The target was a HAD-IIIA family hydrolase from a Bacteroidota bacterium.

Target sequence: MFQFGDKIKAILFDIDGVLTDGSITLDAQGEEVKSFHVRDGQLIRFMQEKGIVFGTISGRKSTAAETRMKALKIDFVRLGQEDKLDAYVQFKKEFKLKDENIVYLGDDVIDIPIFKEVGLAIAPADASPFVLPHVKHQTRKPGGRGVLREVIDALILERGWNIWGEDRPGIGFKR

Starting nanobody (VHH), numbered sequentially: DVQLQASGGGSVQAGGSLRLSCVASQNIDDFYSMGWYRQVPGSQRERVALIGSRATAYAGSVEGRFTISRDNAKNSIYLQMNNLKPEDSAVYYCRADSDDIYWGQGTQVTVSS

Predicted complex (target, then binder):
């Protein structure tokens, strides 16, 4: 039970260890291959139409991550960020957000500066033990197994939003 | 409309300490962040330290020696600079990020051997 409250209007997340299981897989050309859970992407557009802003800040850069974020139409994308606090400040400025408006999903020590700032800090079930003192909740899902979707579903339920609405017949799940 | 007043610069021998202060004309909780930058002649301003509401970040060259802090009641941030080195000599500027970026007037720090 995350208890988002009425001030949350943005979800910001890391990629590796949150949307993925943290594995680094390389193809024959040395390019990173990433595996994303289809459920993490399926309700992002619905949430954006409700006014939720989505962003990602990742310490790693890869074509796979860029491609996935573009396909999901994430509002804010910063990859290759060793200083996540600076990117977090830019996110707030671009979308005129306060710390209290933001949920952050992260799994490792690089995420701690953002955990200390946000209104609600959440880690996946398998996050680093050094992260746990800095988060309020953990998801039931481990990284790569639908962590973002677990948070999205919980927010929808708390807000009482109807995903089966009359003007959205057959809500399609995008992979 | 936002004024930032930096002070506390001066001359000191290597190994010494200085404390910079920056007072804002408004509540500093209203900014997205604040920070300290420094500039030597002929170079770009470089970030020394950044402070959010609770978290801090430092340039690698100053980590462990410099500490940024804030006092919301006084609308101020500070930079405690310990174990100063000649390469820390620069004009130091405070900065606040809101919808616009605001800079204070510089305060000179000079560290002699």
């Amino acid at each position: 039970m995350f208890q988002f409250g009425d001030k949350i209007k943005a979800i910001l997340f890391d990629i590796d260890g949150v949307l993925t299981d943290g594995s680094i897989t390389l193809d024959a050309q040395g390019e990173e291959v990433k595996s994303f859970h289809v459920r993490d992407g399926q309700l992002i557009r619905f949430m954006q139409e409700k006014g939720i802003v989505f962003g990602t800040i990742s310490g790693r850069k890869s074509t796979a991550a860029e491609t996935r974020m573009k396909a999901l139409k994430i509002d804010f994308v910063r990859l290759g960020q060793e200083d996540k606090l600076d990117a977090y400040v830019q996110f707030k400025k671009e979308f005129k957000l306060k710390d209290e408006n933001i949920v952050y999903l992260g799994d490792d020590v690089i995420d701690i500066p953002i955990f200390k700032e946000v209104g609600l800090a959440i880690a996946p079930a398998d996050a680093s033990p050094f992260v746990l003192p800095h988060v309020k909740h953990q998801t039931r899902k481990p990284g790569g197994r639908g962590v973002l979707r677990e948070v999205i579903d919980a927010l929808i339920l708390e807000r009482g939003w109807n995903i089966w609405g009359e003007d959205r017949p057959g809500i399609g799940f995008k992979r | 409309d936002v004024q930032l007043q930096a002070s506390g610069g001066g001359s000191v021998q290597a190994g010494g300490s200085l404390r910079l202060s920056c007072v804002a004309s408004q509540n500093i909780d209203d900014f997205y962040s604040m920070g300290w930058y420094r500039q030597v002649p002929g170079s770009q301003r470089e970030r020394v330290a950044l402070i959010g509401s609770r978290a801090t970040a430092y340039a690698g060259s100053v980590e462990g020696r410099f500490t940024i802090s804030r006092d919301n009641a006084k609308n101020s941030i500070y930079l405690q600079m310990n174990n100063l080195k000649p390469e820390d000599s620069a004009v130091y500027y405070c900065r606040a990020d809101s919808d616009d970026i605001y800079w204070g007037q510089g305060t000179q720090v000079t560290v002699s051997s």

All structures were computed, and every outcome is a prediction drawn from a modeled interface, not a measurement.

The first step, p.Tyr32His, replaced a CDR1 tyrosine that lay against target Lys92 and Lys93 and hydrogen-bonded to Lys92 through its backbone. The mutation was disfavored by the calculation. No reliable binding pose emerged, possibly because the smaller, more polar ring covered the lysines' aliphatic stems less well.

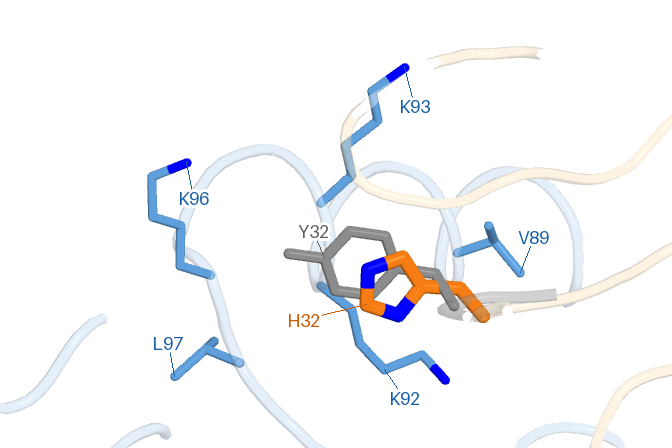
The p.Tyr32His site, with the old side chain gray, the new one orange and target residues, including Lys92 and Lys93, blue. These views use one predicted model apiece and draw its polar contacts as dashes; the description keeps to bonds found in a majority of the models.

Step 2 combined p.Leu50Asn and p.Ser53Tyr in CDR2, where Leu50 rested on target Leu85 and Asp86, and Ser53 hydrogen-bonded to target Glu117. The pair ranked worse than the starting design. The variant could not be placed with confidence; lost hydrophobic contact or added aromatic bulk could have been responsible.

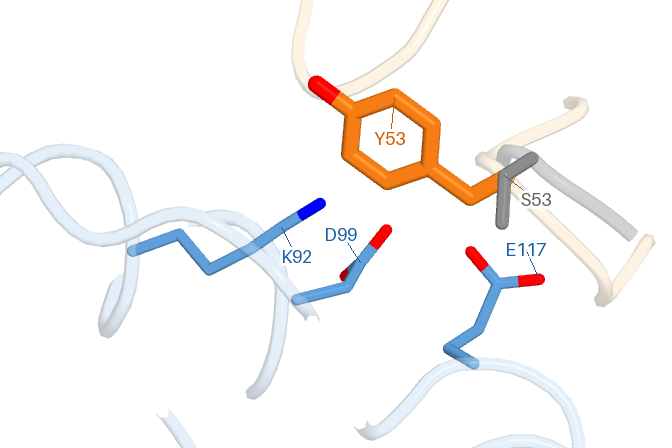
Mutation p.Ser53Tyr, overlaid on the earlier pose, near target Lys92, Asp99 and Glu117.

In step 3, p.Asp99Gln neutralized a CDR3 residue that formed a salt bridge with target Lys96. This was predicted to be harmful. The binding mode became uncertain, suggesting that an amide was a poor substitute for the charge pair.

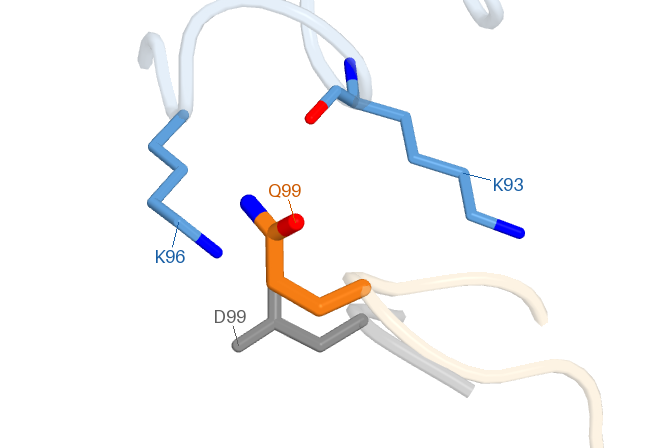
Mutation p.Asp99Gln, overlaid on the earlier pose, near target Lys93 and Lys96.

Step 4 introduced p.Gly52Asp at a CDR2 position that only grazed target Glu117. The variant ranked worse. It gave no dependable pose, although repulsion between the new carboxylate and Glu117 was a plausible cause.

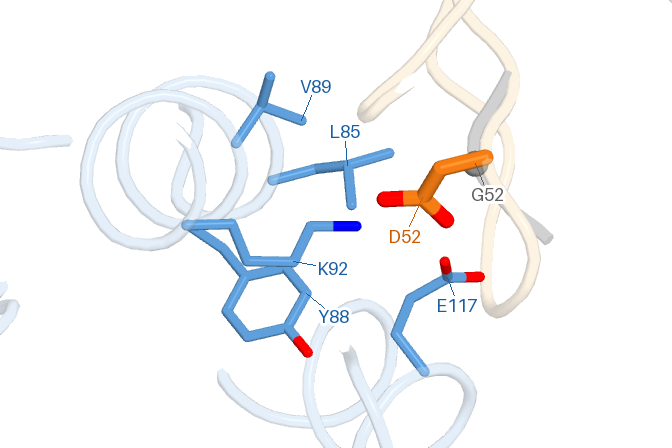
Mutation p.Gly52Asp, overlaid on the earlier pose, near target Leu85, Tyr88 and Glu117.

Step 5 tested p.Arg54Tyr in CDR2. The arginine hydrogen-bonded to the main chain of target Lys116 and Glu117, and its own backbone also bonded to Glu117. The calculation disfavored the change. No convincing complex was obtained, perhaps because a rigid ring could not reproduce arginine's flexible reach to the target backbone.

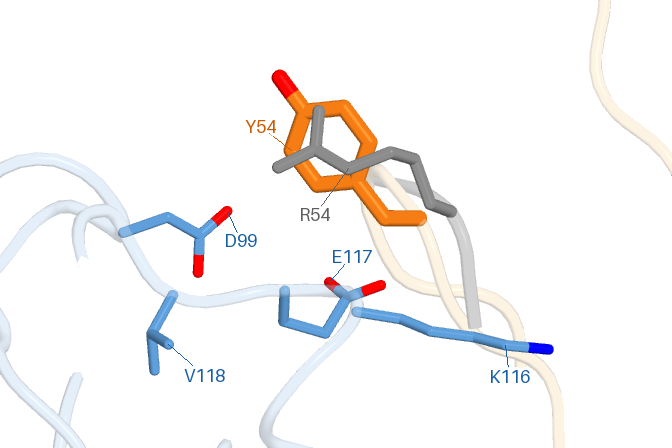
Mutation p.Arg54Tyr, overlaid on the earlier pose, near target Lys116 and Glu117.

In step 6, p.Ser53Arg replaced the serine that engaged target Glu117 through both side chain and backbone. It ranked far better than the starting design and became the current lead. Arg53 kept the backbone bond and formed salt bridges with target Asp99 and Glu100. Its length and positive charge probably let it exploit an acidic patch beyond serine's reach.

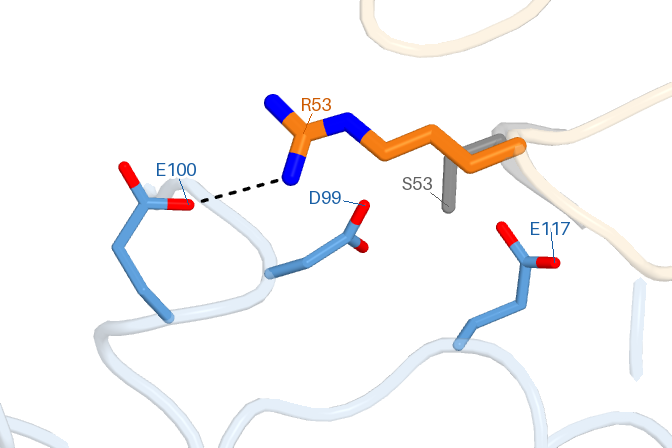
Mutation p.Ser53Arg with target Asp99, Glu100 and Glu117.

Step 7, p.Leu50Phe, enlarged the residue lying against target Leu85 and Asp86. It was strongly disfavored relative to the current lead. Phe50 contacted target Leu85 and Val89, while packing was lost between binder Ser33 and Val89 and between framework Arg47 and Asp86. Binder Arg54 gained a hydrogen bond to the target Glu117 backbone and binder Asp97 gained contact with Val89, but these apparently did not offset the ring's disturbance of its neighbors.

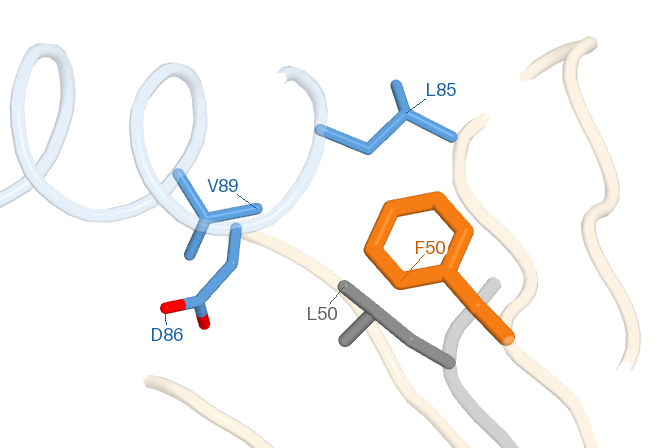
Mutation p.Leu50Phe with target Leu85, Asp86 and Val89.

Step 8 paired p.Tyr32Ile with p.Gly52Ala, changing the tyrosine on target Lys92 and Lys93 and the glycine beside target Glu117. Together they ranked worse. Ile32 touched target Val89 and both lysines but lacked the backbone bond to Lys92. Ala52 rested on Glu117, and binder Arg54 lost its packing against target Lys116. This step alone could not assign the loss to either mutation.

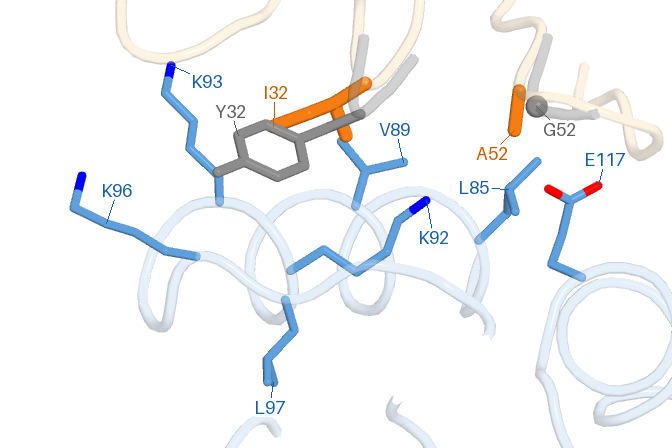
Mutations p.Tyr32Ile and p.Gly52Ala with target Val89, Lys92, Lys93 and Glu117.

In step 9, p.Asp97Glu lengthened a CDR3 side chain that brushed target Val89. The mutation was predicted to be very harmful. No pose could be trusted, but since the charge was unchanged, the extra length may have been hard to accommodate against the target helix.

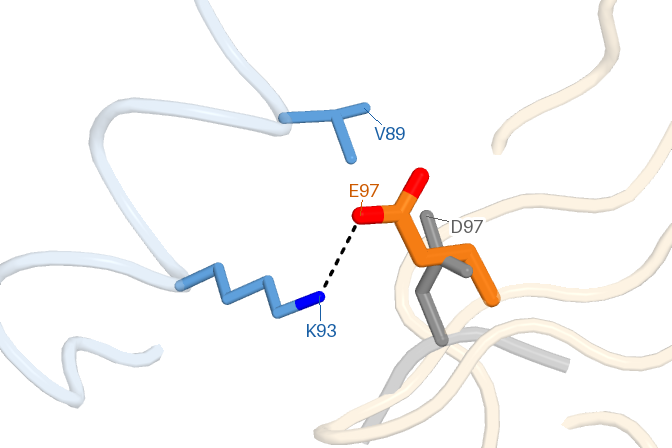
Mutation p.Asp97Glu with target Val89 and Lys93.

Step 10, p.Gly52His, placed a ring where glycine made marginal contact with target Glu117. The design ranked far worse than the current lead. Its placement was unresolved, and the imidazole was probably too large for the available space.

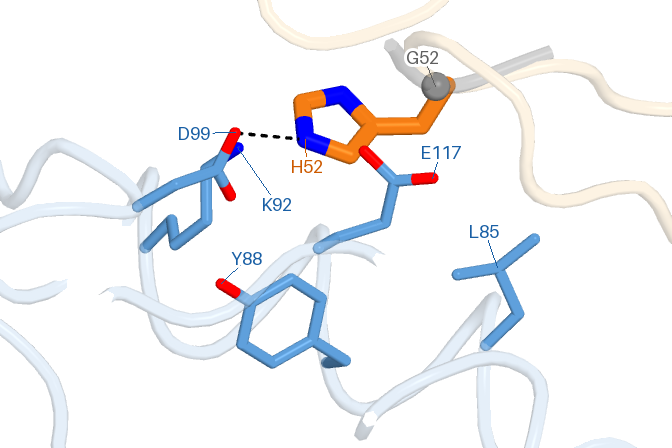
Mutation p.Gly52His with target Leu85, Tyr88, Lys92 and Glu117.

Step 11 applied p.Tyr32Ala to the residue covering target Lys92 and Lys93. The calculation disfavored it heavily. As with histidine at this position, no reliable complex resulted, consistent with a need for tyrosine's broad surface over the lysines.

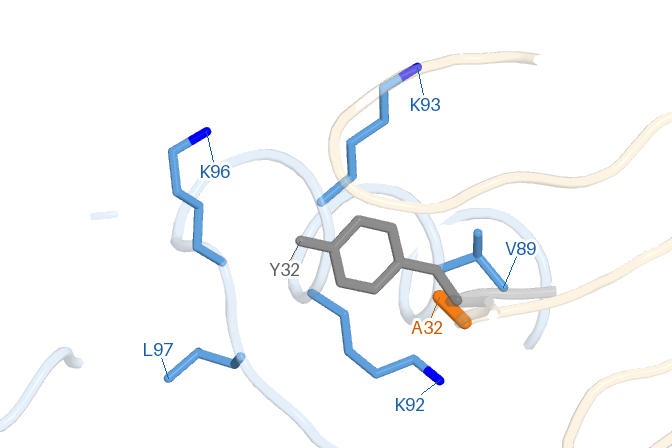
Mutation p.Tyr32Ala, overlaid on the earlier pose, near target Lys92 and Lys93.

In step 12, p.Gly52Ala alone added a methyl group to the residue skimming target Glu117. It was favored by the calculation and joined Arg53 in the current lead. Ala52 packed against target Leu85 and Glu117, although binder Tyr32 lost its backbone bond to target Lys92. The methyl likely filled a small gap unsuited to aspartate or histidine. The result also implicated Ile32 in the outcome of step 8.

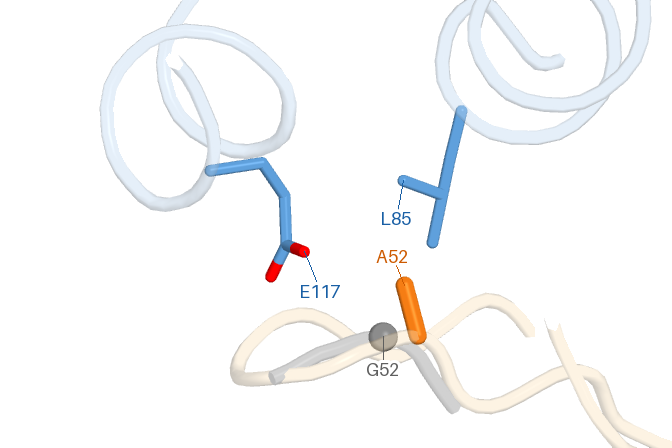
Mutation p.Gly52Ala with target Leu85 and Glu117.

Step 13 combined p.Arg53Asn and p.Asp99Glu. In the current lead, Arg53 made packing contact and a salt bridge with target Asp99 and a backbone bond to target Glu117, while the binder's own Asp99 paired with target Lys96. The combination ranked worse. Asn53 kept the backbone bond but offered target Asp99 only a hydrogen bond, and binder Glu99 still bridged to Lys96. Loss of the positive charge was the likelier cause, though neither mutation was tested alone.

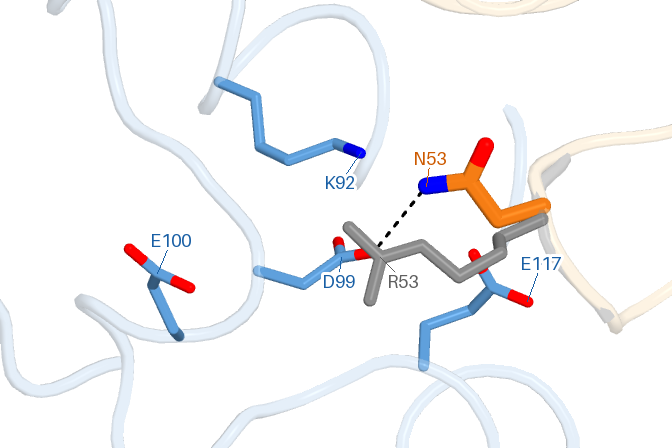
Mutation p.Arg53Asn with target Asp99, Glu100 and Glu117.

Step 14 introduced p.Ser33Gly in CDR1 and p.Thr56Ala in CDR2. Ser33 sat against target Val89, and Thr56 scarcely reached target Leu85. The pair was predicted to be helpful, and both were carried forward. The new residues made only glancing contact, but binder Tyr32 regained its backbone bond to target Lys92 and binder Asp97 came to rest on Val89. Smaller residues may have let these neighbors settle closer, although the two contributions could not be separated.

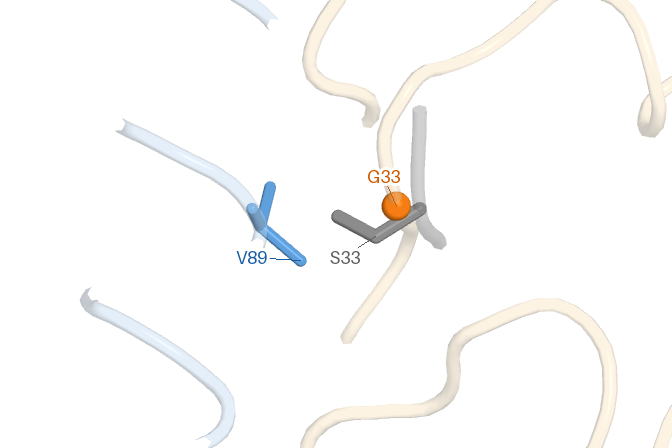
Mutation p.Ser33Gly with target Val89.

In step 15, p.Asp97Gly removed a side chain that now lay against target Val89 and hydrogen-bonded to target Gln90. The variant ranked far worse. Gly97 held no stable target contact, binder Tyr32 lost its bond to target Lys92, and binder Ala52 lost its packing against target Leu85. Together with step 9, this suggested that aspartate had a suitable length to help seat the wider interface.

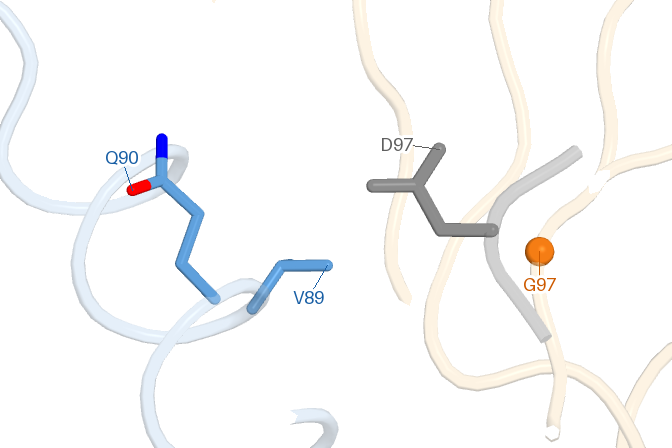
Mutation p.Asp97Gly with target Val89 and Gln90.

The best design overall came from step 14 and carried p.Ser33Gly, p.Gly52Ala, p.Ser53Arg and p.Thr56Ala. It ranked far better than the starting nanobody, and its interface was predicted with confidence.

Final sequence: DVQLQASGGGSVQAGGSLRLSCVASQNIDDFYGMGWYRQVPGSQRERVALIARRAAAYAGSVEGRFTISRDNAKNSIYLQMNNLKPEDSAVYYCRADSDDIYWGQGTQVTVSS

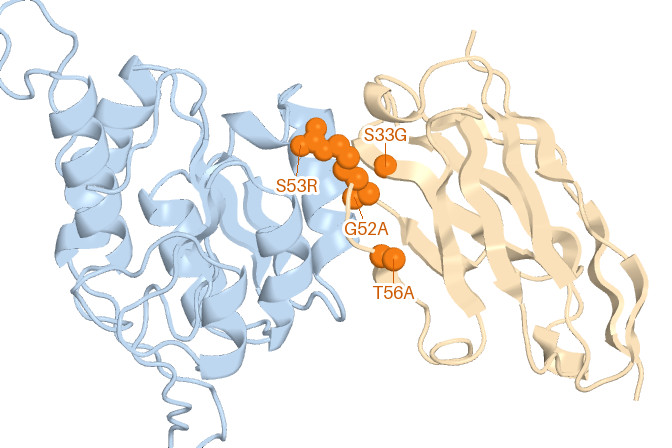
The final complex, with the target pale blue, the binder pale orange and side chains differing from the start as orange spheres.

Overall, the predictions favored a binder that matched the target's charges around a closely fitted hydrophobic patch. Binder Arg53 paired with target Asp99, binder Arg47 with target Asp83 and Asp86, and binder Asp99 with target Lys96. Binder Leu50, Ala52, Ala55 and Ala57 covered target Leu85, while the backbone of binder residues 53 to 55 held target Glu117, although Arg47, Ala55 and Ala57 were never varied. The calculation also preferred tyrosine at 32 over target Lys92 and Lys93, arginine at 54 against target Lys116, aspartate at 97 beside target Val89 and Gln90, and small residues at 33 and 56, taken together. The changes it argued against were a ring at 50 or 54, an acid or a bulky residue at 52, a smaller side chain at 32, lengthening or removing the side chain at 97, and loss of charge at binder position 99 and probably at 53.